# Side-chain swaps in a nanobody against a copper-binding protein

The starting design is a 125-residue nanobody that sets its CDR2 and CDR3 loops against strands and an adjoining loop of a copper-binding protein from Betaproteobacteria.

Target sequence: MKLIHRITTLATLSTMLFALPAMAADGKHVVGDHHKSKYGGVLQEVKEVQYELVAKSDSIAIFVEDHGKKVDSKGATAKVTLLTGKEKSEVMLLPAGENKLQAIGKFDVKSGTKVVSVVTLAGKSGVTARFVVP

Starting nanobody: QVQLQESGGGLVQAGGSLRLSCTTSGFTSSTGVLSWFRQAPGEEREFVGAIILDDGRTYYADSVKGRFTISRDNAKNTFYLQMNSLKTEDTAVYYCAAVENVKVFYITDSFFDYWGQGTQVTVSS

Modelled complex:
Amino acid sequence: MKLIHRITTLATLSTMLFALPAMAADGKHVVGDHHKSKYGGVLQEVKEVQYELVAKSDSIAIFVEDHGKKVDSKGATAKVTLLTGKEKSEVMLLPAGENKLQAIGKFDVKSGTKVVSVVTLAGKSGVTARFVVP
Amino acid sequence: QVQLQESGGGLVQAGGSLRLSCTTSGFTSSTGVLSWFRQAPGEEREFVGAIILDDGRTYYADSVKGRFTISRDNAKNTFYLQMNSLKTEDTAVYYCAAVENVKVFYITDSFFDYWGQGTQVTVSS
């Protein structure tokens, strides 16, 4: 007998803010210095790894590259927190082929939405990347 | 218990159209996702498209966007894949799949709990 999997965490009043210090402790804001966005999203670089967020009302995706080369998303996850105005929501992204992590559904995404992601590549510790939807 | 059954597969010329049906039984949830996948010989099963039950929104793989349309008829417990402008690379076994009680889904086949047996679509040049 199979148990029915439910991977739904709809908007919760989670007060757990990721109050971690910025992982870019080098004191520089590097966006697109090595690479331009390739997927029509917002690029952030953390320790020479490029994370590109593509956030839409029907899909949240993160693409991962290292030195401009696609990083396989197998075994990776990303925990994404969206803040649009006062509304906070969380969603887990799972592998969606190649270097893509994605969730599909219904998301409150607007210009100015703040996004905090914790990307955990296979066998590695989580990396925090922060974005603002343009 | 949920059962899914595809029908409507067959042989079609490139550029032609075909409509697949998936009849559902035992699926009582007003929330969830109904999806189409396909598998060509020697390939992994790949996502084609889905409909989210609570609001009827659809989502498609890039390779089929603009050519394929998902719709449903709640009165008949059936959902459809309308395939237009077919190409030889669309040749595959097509599966319908379902998951209940979710509003967020993933395009990996392991996310879906219920599967049909598949229907063959062959597109000749």
């Amino acid at each position: 007998m199979k148990l029915i999997h439910r991977i739904t965490t709809l908007a919760t009043l989670s007060t757990m803010l990721f109050a971690l210090p910025a992982m870019a402790a080098d004191g520089k804001h590097v966006v697109g210095d090595h690479h331009k966005s390739k997927y029509g999203g917002v690029l952030q670089e953390v320790k020479e790894v490029q994370y590109e967020l593509v956030a839409k009302s029907d899909s949240i995706a993160i693409f991962v590259e290292d030195h401009g080369k696609k990083v396989d998303s197998k075994g990776a996850t990303a925990k994404v927190t969206l803040l649009t105005g006062k509304e906070k929501s969380e969603v887990m992204l799972l592998p969606a082929g190649e270097n893509k992590l994605q969730a599909i559904g219904k998301f409150d995404v607007k210009s100015g939405t703040k996004v905090v992601s914790v990307v955990t590549l296979a066998g590695k510790s989580g990396v925090t990347a922060r974005f603002v939807v343009p | 218990q949920v059962q899914l059954q595809e029908s409507g597969g067959g042989l079609v010329q490139a550029g032609g159209s075909l409509r697949l049906s998936c009849t559902t039984s035992g699926f009582t949830s007003s929330t969830g996702v109904l999806s189409w996948f396909r598998q060509a010989p020697g390939e992994e099963r790949e996502f084609v498209g889905a409909i989210i039950l609570d609001d009827g929104r659809t989502y498609y793989a890039d390779s089929v966007k603009g050519r394929f349309t998902i719709s449903r008829d709640n009165a008949k417990n059936t959902f459809y894949l309308q395939m237009n402008s077919l190409k030889t690379e669309d040749t595959a076994v097509y599966y319908c799949a379902a998951v209940e009680n979710v509003k967020v889904f993933y395009i990996t086949d392991s996310f879906f709990d219920y599967w049909g047996q598949g229907t063959q679509v062959t597109v000749s040049s």

Every structure and binding outcome here is computed rather than measured. Numbering is sequential along each chain and follows no antibody scheme.

In CDR2, Ile52 rests on target Gly105, Asp55 forms a salt bridge with target Lys106, and Tyr59 hydrogen-bonds to target Gln102 while leaning on target Ile104. In CDR3, Val104 meets target Phe107, Phe105 pairs backbones with target Ile104, and Ile107 touches target Ala96. Binder Tyr106 lies against target Met92, Leu94, Gln102 and Ala103, hydrogen-bonding to the Met92 backbone.

Each variant is compared with the parent sequence, the best design so far.

## V99L

Does V99L improve the nanobody's affinity for the target?

Prediction: No, affinity drops. Neither valine nor leucine keeps a steady target contact at this CDR3 position. Binder Phe111 gains a contact with target Leu94, which does not explain the loss. Val99 stays.

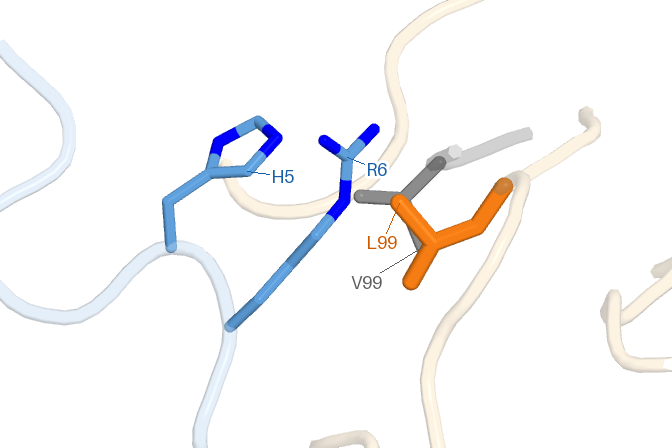
V99L near target His5 and Arg6, with the old side chain gray, the new one orange and target residues blue. These views use one predicted model apiece and draw its polar contacts as dashes; the text follows the consensus of the predictions, so the two can differ.

## Y106M

How does the Y106M variant fare compared with the parent sequence?

Prediction: It fares far worse. Tyrosine hydrogen-bonds to the backbone of target Met92 and covers nearby strand residues, whereas the methionine variant cannot be placed reliably. A flexible chain probably cannot replace the flat ring and its hydroxyl. Tyr106 stays.

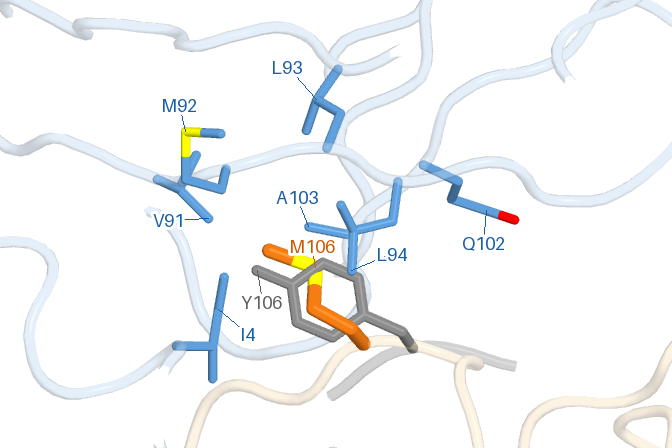
Y106M among target Met92, Leu94, Gln102 and Ala103.

## N101Y

Is N101Y deleterious to binding?

Prediction: No, it is neutral. Neither residue steadily engages the target from this CDR3 position. The nanobody shifts and its Asp54 gains a salt bridge with target Lys106, without net benefit. The swap is dropped.

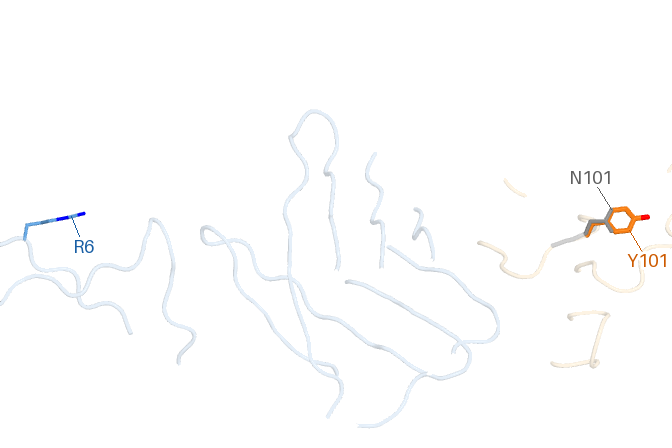
N101Y shown with target Arg6.

## N101D

Could you tell me whether N101D improves affinity?

Prediction: No, affinity is steady. Aspartate, like asparagine, finds no lasting partner. Binder Asp54 pairs with target Lys106, but the positive binder Arg57 also approaches that lysine, perhaps offsetting the attraction. Asn101 stays.

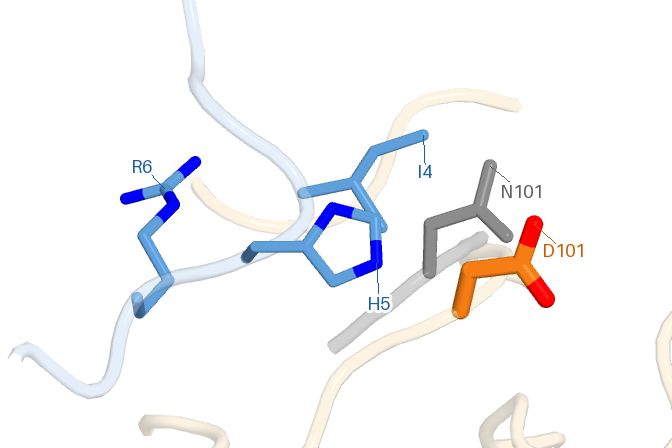
N101D near target Ile4, His5 and Arg6.

## F111D

How does F111D fare against the target?

Prediction: It fares worse. This CDR3 phenylalanine has no steady target contact, and aspartate only grazes target Leu94. The pose moves, bringing both binder Asp54 and Arg57 near target Lys106. These contacts give no clear cause, and the parent sequence stands.

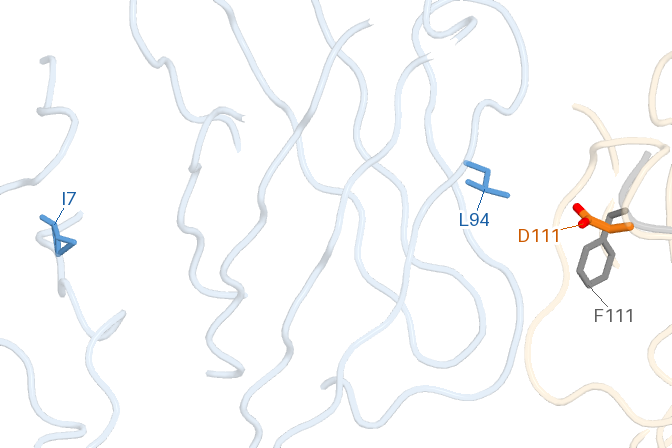
F111D with target Ile7 and Leu94.

## K103D

Does K103D harm binding?

Prediction: No, it is neutral. Lysine and aspartate alike merely brush target Ile104, Gly105 and Lys106, which may be why this CDR3 position tolerates a charge reversal. Binder Asp54 again bridges to target Lys106, but the swap is not kept.

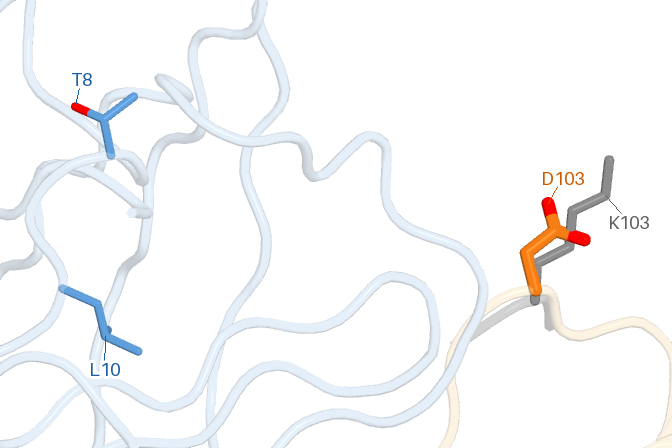
K103D with target Thr8 and Leu10.

## R57S

Does R57S raise affinity for the target?

Prediction: Yes, affinity improves. The CDR2 arginine skims target Ser57, Asp58, Gly105 and Lys106, while serine makes no steady contact. The gain plausibly comes from removing a bulky positive side chain beside the target's positive Lys106. R57S joins the parent sequence.

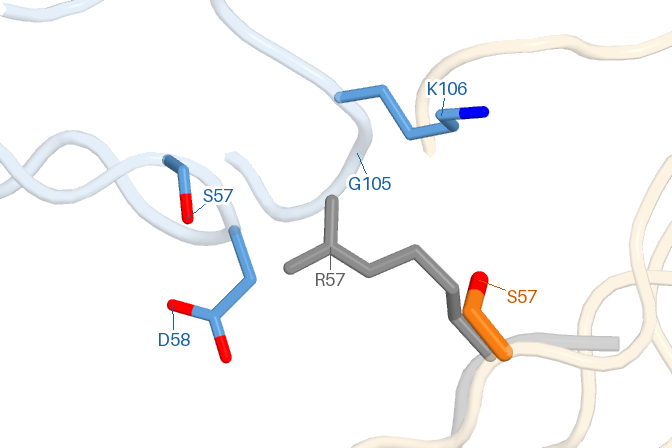
R57S beside target Ser57, Asp58, Gly105 and Lys106.

## Y59W

How does Y59W compare with the new parent sequence?

Prediction: It fares about equally. Both rings lie against target Asp58 and Ile104. Tryptophan gives up the hydrogen bond to target Gln102 and adds contact with target Ser59, apparently an even trade. Tyr59 stays in CDR2.

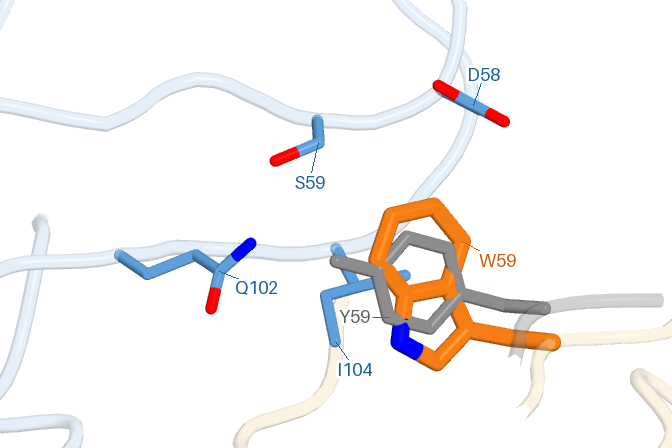
Y59W with target Asp58, Ser59, Gln102 and Ile104.

## F111I

Is F111I deleterious to binding?

Prediction: Yes, severely. In the current parent sequence, Phe111 rests against target His5, and with isoleucine no dependable pose emerges. The branched side chain may fit this arrangement of CDR3 poorly, though the cause is uncertain. Phe111 stays.

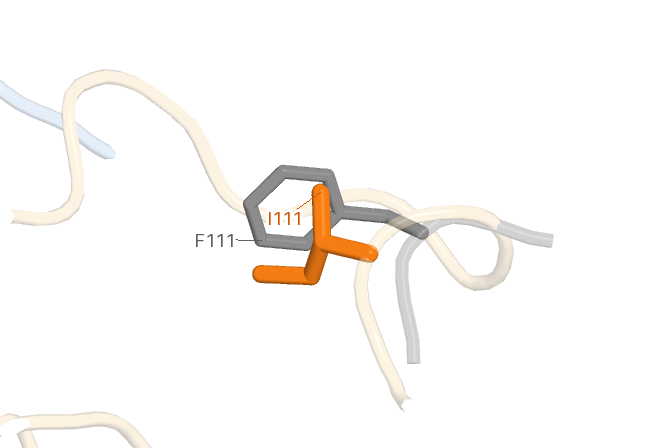
F111I, with the old binder laid onto the new pose and no target residue close enough to draw.

## Y106L

Would Y106L improve affinity?

Prediction: No, affinity drops sharply. Tyrosine contacts target His5, Leu94, Gln102 and Ala103 and bonds to the Met92 backbone. Leucine, like methionine, leaves the nanobody without a reliable placement, suggesting that hydrophobicity alone is insufficient here. Tyr106 is retained.

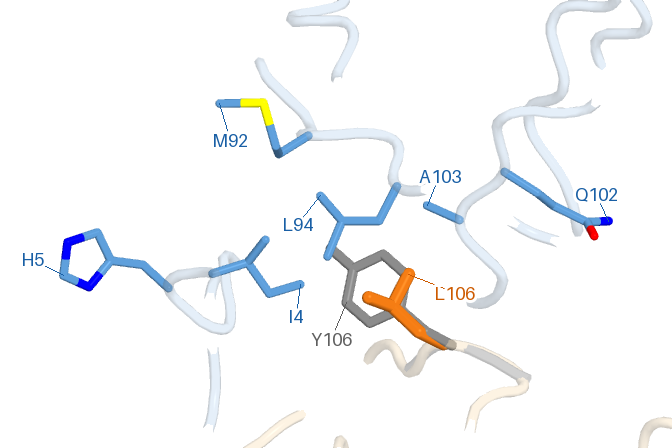
Y106L among target His5, Met92, Leu94, Gln102 and Ala103.

## T108Q

Could you describe how T108Q fares against the target?

Prediction: It fares better. The CDR3 threonine hardly reaches target Pro95, whereas glutamine hydrogen-bonds to that residue's backbone as the pose adjusts. Its extra length probably brings a donor within reach of the carbonyl. T108Q is carried forward.

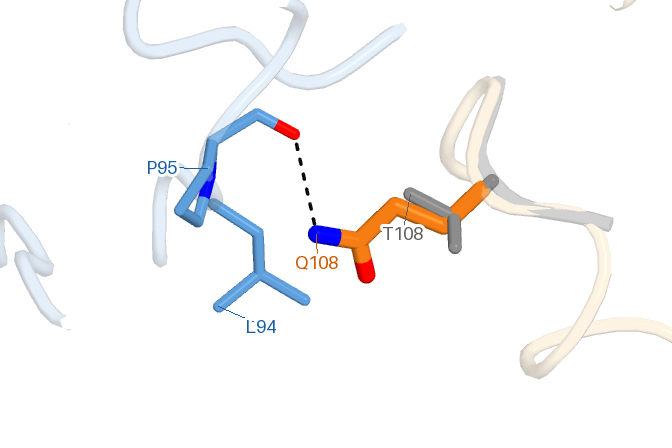
T108Q beside target Leu94 and Pro95.

## I52W

Is I52W detrimental to binding?

Prediction: No, it is advantageous. Isoleucine touches target Gly105, while tryptophan spans both Gly105 and Lys106, so the broad ring may cover this loop better. The pose also shifts: binder Asp54 forms a salt bridge with target Lys106, Tyr59 meets target Ser59, and Gln108 meets target Leu94, while Asp55 loses its packing against target Lys106. These changes may contribute too. I52W enters the parent sequence.

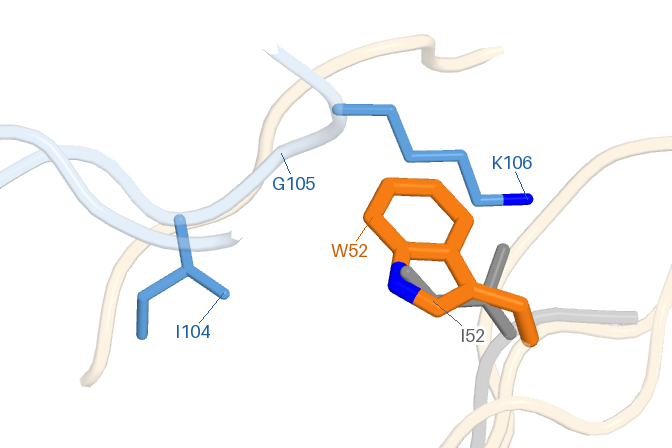
I52W with target Ile104, Gly105 and Lys106, the old binder laid onto the new pose.

## F111E

Does F111E improve affinity?

Prediction: No, affinity holds steady. Phenylalanine lies against target His5 and makes a backbone hydrogen bond to it, while glutamate rests on target Leu94 instead. A ring is thus not essential in this parent sequence, and the earlier losses here may depend on the pose as well as the side chain. Phe111 stays.

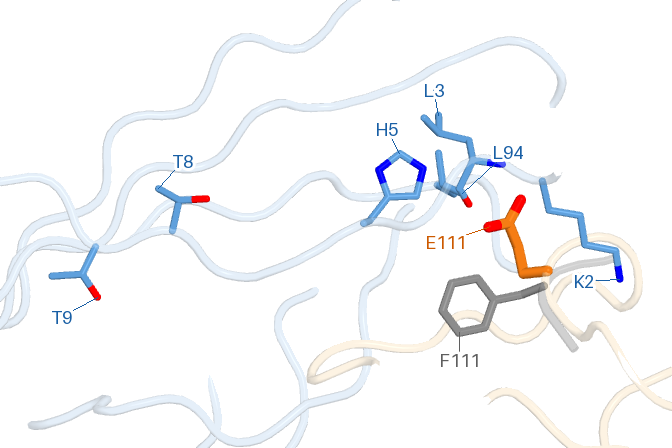
F111E with target residues including Lys2, His5 and Leu94.

## D109Y

How does D109Y fare beside the parent sequence?

Prediction: It fares about equally. Neither aspartate nor tyrosine holds a target contact, which probably explains the tolerance at this CDR3 position. The swap is set aside.

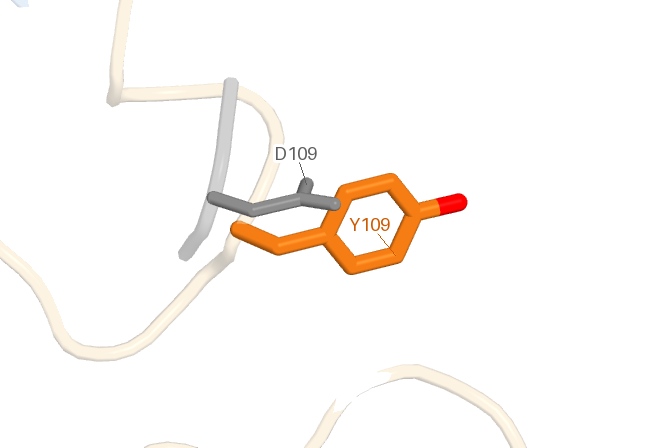
D109Y, with no target residue near enough to draw.

## V104L

Is V104L deleterious to binding?

Prediction: No, it is neutral. Valine sits against target Phe107, while leucine lightly touches target Val91, Ile104 and Gly105. Either aliphatic side chain seems acceptable, and binder Val104 stays.

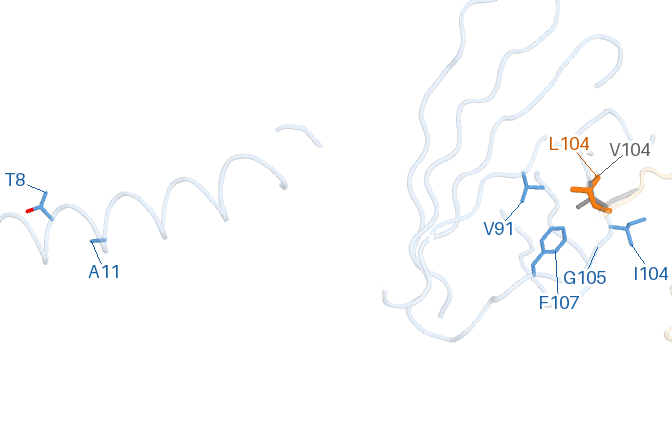
V104L with target Val91, Ile104, Gly105 and Phe107.

## The design with I52W, R57S and T108Q

Best sequence overall: QVQLQESGGGLVQAGGSLRLSCTTSGFTSSTGVLSWFRQAPGEEREFVGAIWLDDGSTYYADSVKGRFTISRDNAKNTFYLQMNSLKTEDTAVYYCAAVENVKVFYIQDSFFDYWGQGTQVTVSS

This design is predicted to bind far better than the starting nanobody, and its interface is modelled with confidence.

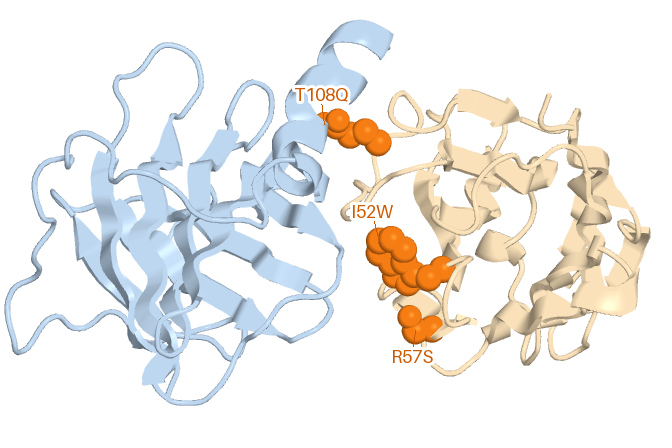
The whole final complex, with the target pale blue, the binder pale orange and the side chains changed by I52W, R57S and T108Q as orange spheres.

## What does this target want from a binder?

On the target's strands, the predictions favor tyrosine at binder position 106, offering both a ring and a hydrogen bond to the target Met92 backbone. Beside it, binder Phe105 pairs backbones with target Ile104, and position 108 benefits from glutamine's reach to target Pro95. Valine or leucine serves at binder position 104, and tyrosine or tryptophan at 59.

Around target Gly105 and Lys106, they favor a broad ring at binder position 52 and a small, uncharged residue at 57, with Asp54 and Asp55 supplying salt bridges. At the target's N-terminal helix, the backbones of binder Ser110 and Phe111 bond to target His5, and binder Asp113 pairs with target Lys2 and Arg6. No swap tests those three aspartates.

The predictions argue against methionine or leucine at binder position 106, arginine at 57 and leucine at 99. Position 111 calls for caution: aspartate and isoleucine fare worse in earlier parent sequences, and glutamate only matches phenylalanine in the last.